# Designing a minibinder against a pirin family protein

The target is a pirin family protein from Pseudomonadota.

Target sequence: MSEHPLHYRAVEMAEGAGAHVKRLFPVAGLHHVDPFVLLDEFFVGAGAGFPDHPHRGFEAITYLFAGGMHHRDNLGNDSVVSAGGAQVFTAGRGIVHSEAPHGQETAHGIQLWINMAQIHKDLPPAYQPVDADQLPVQELPFGRVRTVVGPGSPIHLHTAVNYHDVELEHEGEFHVAVPAHHTGLLYAVSGTPEVLEEVLTAGEALLLGGGSVLTVYAEQPCRFICLSGQPHGEPINQHGPFVD

Starting binder: MDFVEFLLENLNDEEFIEKYVKKFKELYEKYGDSARLQSAGYKVLKKYGKEELLDEIYKRLDDPYIPW

Every structure and every verdict on binding here comes from computation, not experiment.

## Helix 3 and the tail

The first design makes A35S/S39D in the binder's helix 3. A35 grazes target G49 and P51, while S39 rests on P51 and hydrogen-bonds to the backbone of target D52. The pair ranks lower than the start, which remains the baseline. S35 gains contact with target A17, but D39 loses the hydrogen bond and probably puts an unwelcome negative charge near D52.

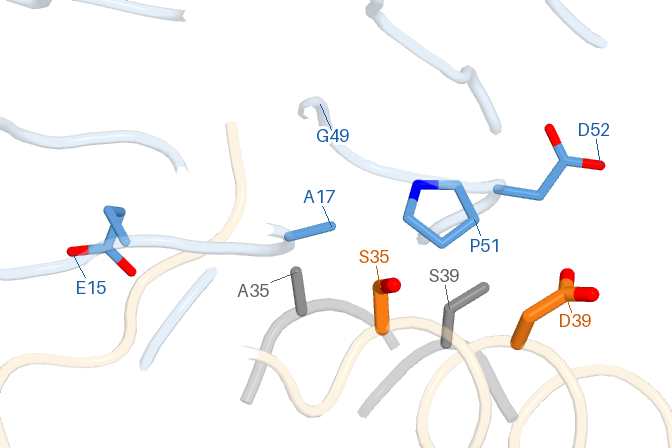
A35S/S39D near target A17, P51 and D52, with old side chains in gray, new ones in orange and target residues in blue. In every panel, a dashed line is a polar contact in that particular model; the description keeps to bonds found in a majority of the models.

D62G/W68I changes the binder's tail. D62 has no lasting target contact, whereas W68 hydrogen-bonds to target D40 and H97 in a pocket that includes F42, F50 and W113. This design outperforms the start in silico and becomes the baseline. I68 keeps target F42, F50 and Q111, and binder S34 gains a hydrogen bond to target E15. A smaller residue may seat more easily, or glycine may free the tail to settle.

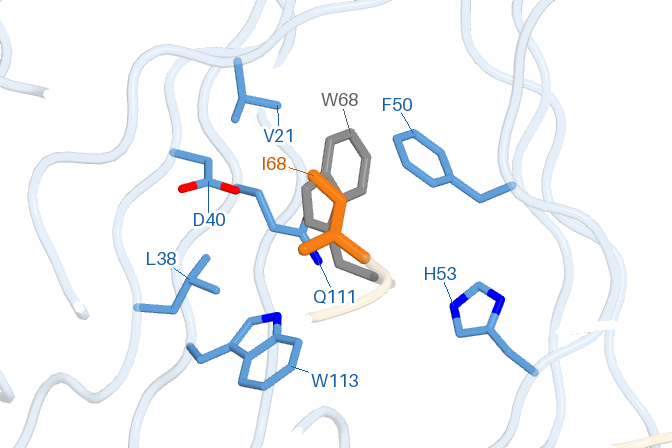
W68I among target D40, F50, Q111 and W113.

## Helix 4 and its surroundings

D55W/K59S replaces D55, which forms a salt bridge with target R56, and K59, which lies against target H239. The change is computed to be unfavorable. W55 finds a hydrophobic patch around target V96, but the binder shifts, losing contacts with target E15 and G16. The new packing apparently cannot repay those losses and the broken salt bridge.

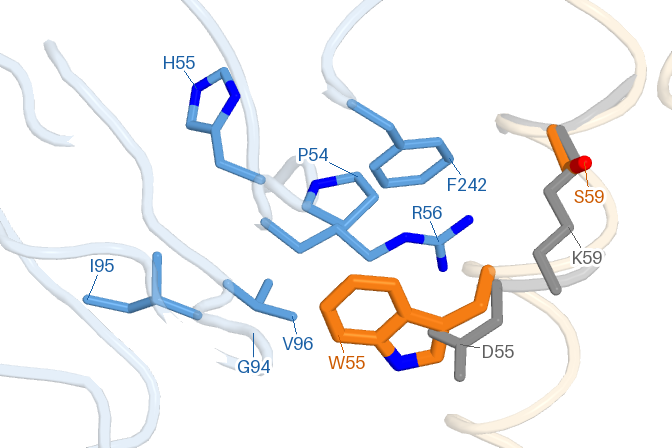
D55W/K59S near target R56, V96 and F242, with the old binder laid onto the new pose.

In E29K/P64K, the binder's E29 starts with no regular target contact and P64 only brushes target R23. The design ranks far lower, and no reliable binding mode emerges. Lysine near R23 could be repelled, though the pair also makes the whole binder more positive.

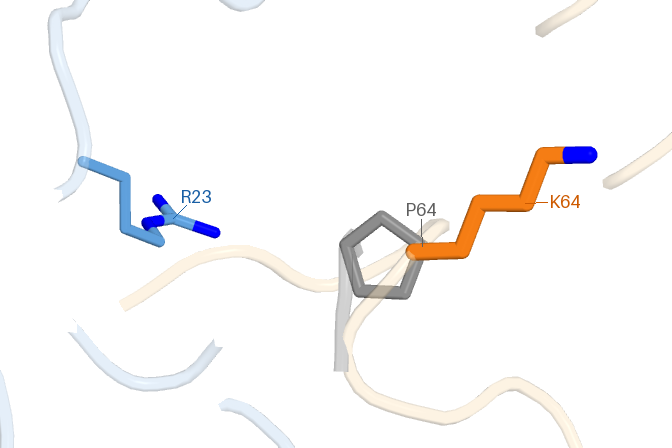
P64K near target R23, laid onto the baseline's pose.

L27F/G62D alters helix 2 and restores the tail's aspartate, both at sites without persistent target contact. It underperforms in silico. Neither new residue engages the target, yet binder I66 loses target P26 and L38. That fits a role for glycine in positioning the tail, although F27 could also be responsible.

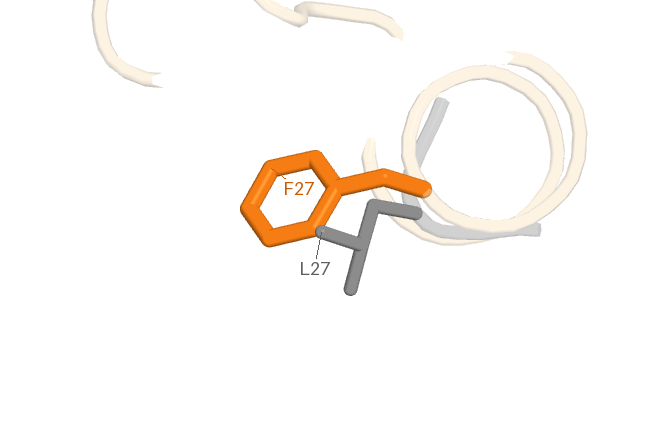
L27F, with no target residue close enough to draw.

## The tyrosines on helices 3 and 4

Y42W/Y58Q swaps binder Y42, which leans on target P54 and V96, and Y58, which covers the target loop from H239 to F242. The result ranks far lower, without a dependable docked structure. Tryptophan may be too bulky, and glutamine lacks a flat ring to lay against the loop.

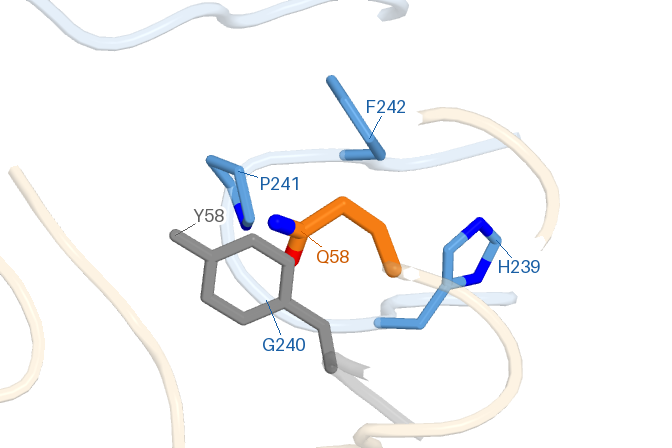
Y58Q beside target H239, G240, P241 and F242.

Y58R/K59R changes the same Y58 along with K59, its neighbor against target H239. This is computed to be highly unfavorable, and the binder's placement is again uncertain. Both designs lacking Y58 fare badly, suggesting that the ring matters, though neither tests it alone.

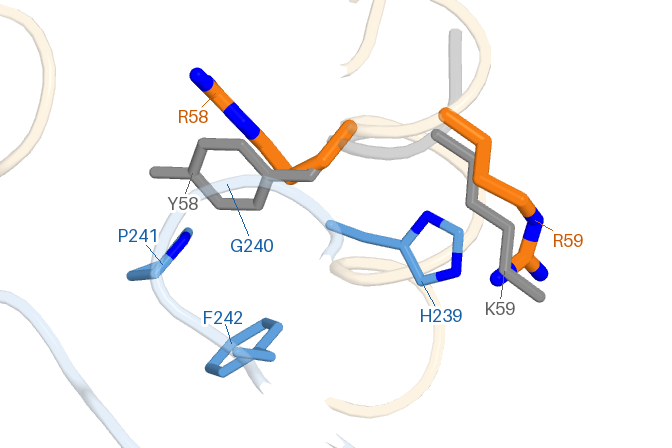
Y58R/K59R by target H239 to F242, laid onto the baseline's pose.

## The edges of the interface

K43R/D63E lengthens two binder side chains while keeping their charges. K43 skims target D52, and D63 skims target R23 and P26. The design ranks below the baseline. R43 forms no lasting contact and E63 remains peripheral, so the contacts do little to explain the drop.

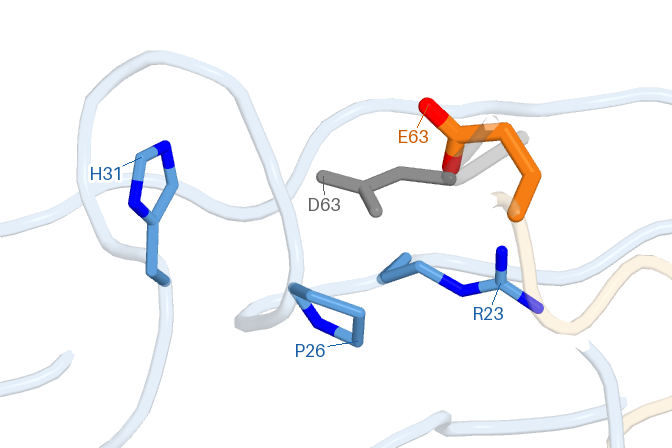
D63E near target R23, P26 and H31.

A35I/D63S pairs a mutation at A35, now resting on target F50, with another at the lightly engaged D63. It underperforms by a wide margin in silico. I35 still meets F50, while S63 falls out of contact. Crowding by the branched isoleucine is plausible, but the contacts leave so large a loss unexplained.

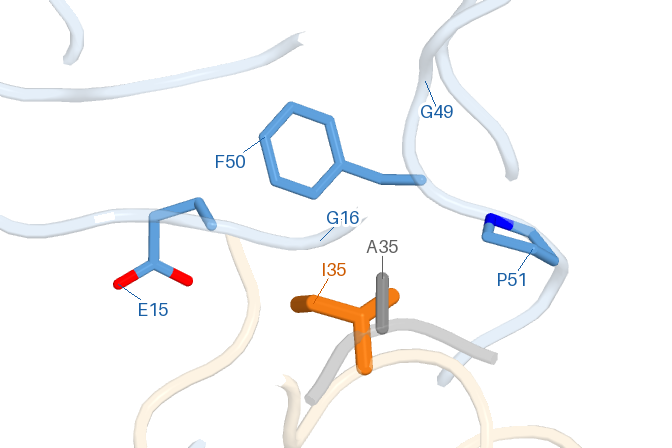
A35I near target E15, G16, F50 and P51.

With P64R/Y65D, the outgoing binder residues make only glancing contacts, P64 with target R23 and Y65 with target G240. The design ranks much lower. R64 reaches target V27, D65 finds no partner, and binder I66 loses target P26, L38 and W113. Dislodging that hydrophobic anchor is the likely cost.

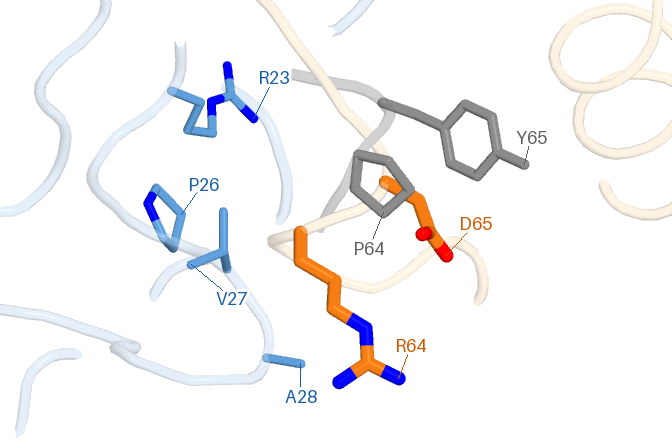
P64R/Y65D near target R23, P26, V27 and A28.

## The loop before helix 3 and nearby sites

G32Y/K59H replaces G32, whose backbone hydrogen-bonds to that of target G16, and K59, which contacts target H239. The combination is computed to be unfavorable. Y32 keeps the backbone bond and adds target A14, while H59 hydrogen-bonds to H239. These apparent gains offer no explanation for the decline.

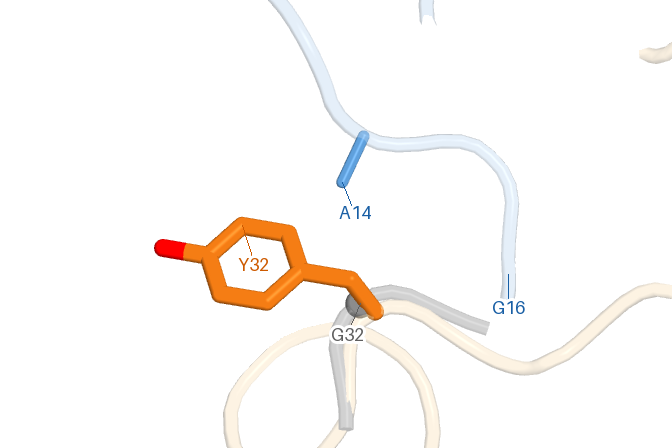
G32Y beside target A14 and G16.

Next comes D33E/Y42V, at binder residues that sit against target G16 and against target P54 and V96, respectively. It ranks far below the baseline and yields no trustworthy complex. Valine may be too short where tryptophan was too large, though the longer acid near target E15 could also hurt.

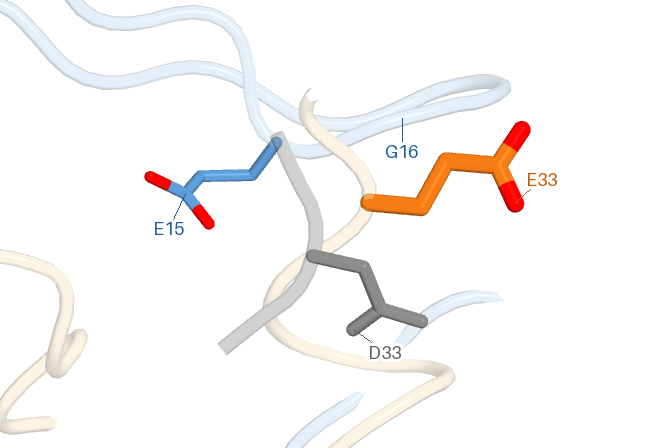
D33E near target E15 and G16.

G32K/Q38I revisits G32, with its backbone bond to target G16, and changes Q38, which has no consistent target contact. The pair ranks higher and is carried forward as the baseline. K32 preserves the bond, and I38 lightly meets target H53 and P54. Lysine may complement the nearby target E15, although no salt bridge appears, or isoleucine may supply useful hydrophobic surface.

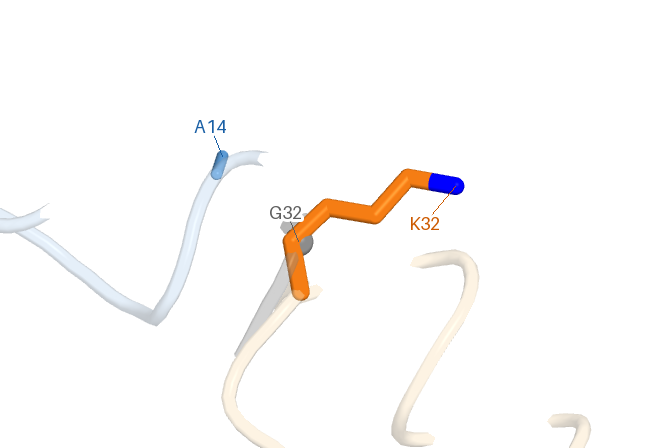
G32K beside target A14.

A35D/D63Y changes binder A35, against target F50, and D63, now against target P26. In silico it underperforms severely, with no convincing placement. Aspartate would put a charge between the F50 ring and the acidic target E15, likely a poor match, though Y63 may share the blame.

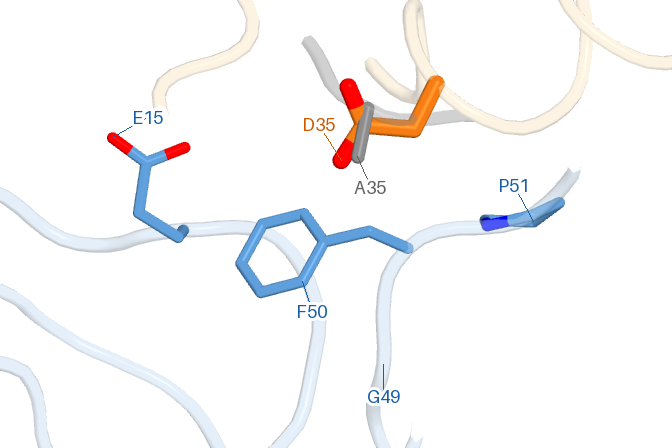
A35D near target E15, G49, F50 and P51.

## The tail and its neighboring helices

D63N/P64E again replaces D63 at target P26, together with P64 at the fringe of target R23. The design is computed to be favorable and takes over as the baseline. N63 hydrogen-bonds to the backbone of target Q238 and G240, and binder I68 gains a backbone bond to target Q111. Asparagine's amide can donate hydrogen bonds that aspartate cannot, a plausible source of the gain. E64 has no stable partner, but its charge may help too.

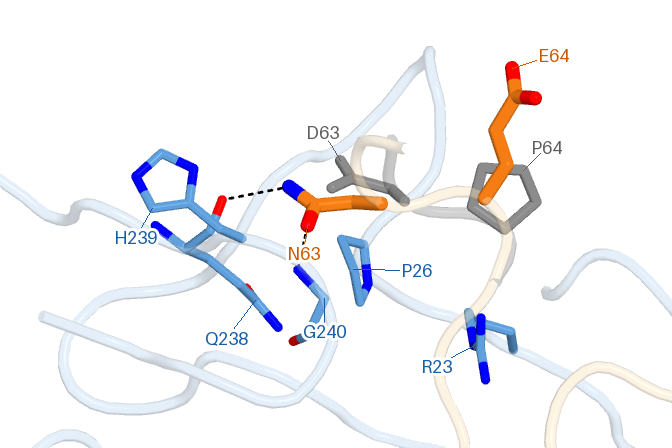
D63N/P64E near target R23, Q238 and G240.

V4T/I38V alters V4, out of contact on the binder's helix 1, and I38, which just reaches target H53. It ranks lower. V38 makes similarly light contact, while binder I68 loses a backbone bond to target H97. The contacts don't show how either mutation causes this.

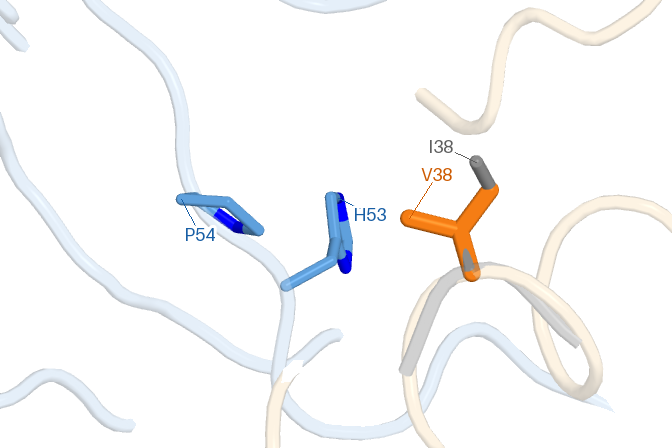
I38V near target H53 and P54.

S39H/P67Y enlarges S39, which meets target P51 and D52, and P67, which sits against target H53 and P241. The design ranks about level with the baseline and is not adopted. H39 keeps the hydrogen bond to the D52 backbone and Y67 reaches target W113, but binder I66 loses target P26 and L38. The gains and losses seem to cancel.

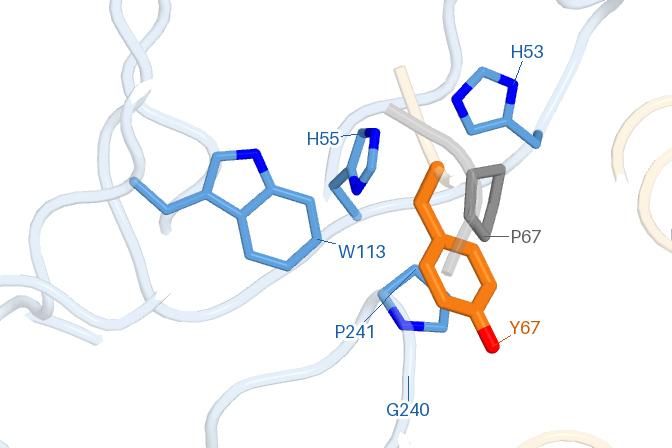
P67Y among target H53, W113, G240 and P241.

L54M/I66E changes L54, which grazes target F242, and I66, which nestles among target P26, L38, W113 and G240 while its backbone bonds to target R23. The pair is computed to be strongly unfavorable. M54 gains contact with target P54, but E66 disengages and binder N63 loses its bond to G240. A carboxylate probably cannot substitute in that hydrophobic site.

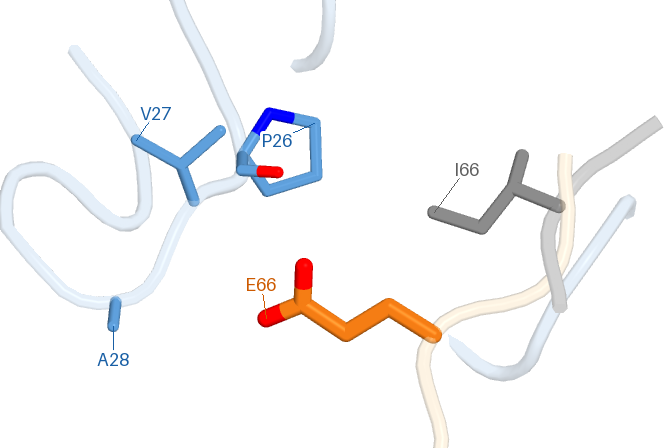
I66E near target P26, V27 and A28, with the old binder laid onto the new pose.

## What the target asks of a binder

The best design carries G32K/Q38I/D62G/D63N/P64E/W68I. It ranks far higher than the start, and its interface is predicted with confidence.

Final binder: MDFVEFLLENLNDEEFIEKYVKKFKELYEKYKDSARLISAGYKVLKKYGKEELLDEIYKRLGNEYIPI

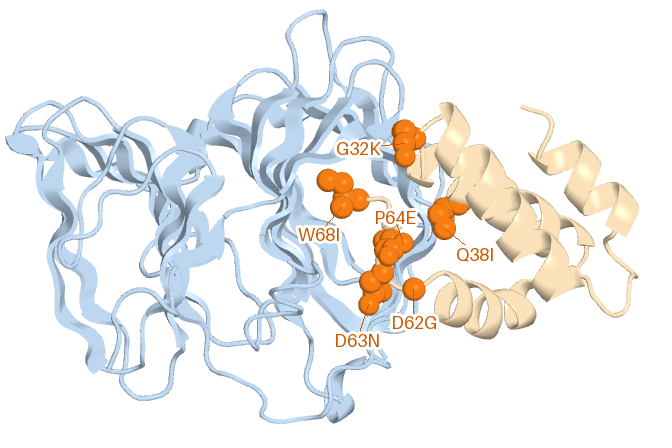
The final complex, with the target in pale blue, the binder in pale orange and the changed side chains as orange spheres.

Since mutations came in pairs, each position's preference is an inference. In the binder's tail, the predictions favor hydrophobic anchors: I66 against target P26, L38 and W113, and I68 by target F42 and F50. They also favor glycine at 62 and an asparagine at 63 that can bond to the target backbone.

On the helices, they favor keeping Y42 over target P54 and V96, Y58 and K59 along the target's H239 loop, and D55 paired with target R56. Binder position 35 does best as a small alanine, 38 as isoleucine, and 39 as a residue that can hydrogen-bond to the backbone of target D52. The binder's backbone at 32 bonds to target G16, with lysine the best side chain seen there.

The predictions argue against acids at binder positions 35, 39 and 66, positive charge at 64, and replacing either Y42 or Y58. Extra contacts alone are no guarantee of better predicted binding, especially when they displace existing anchors.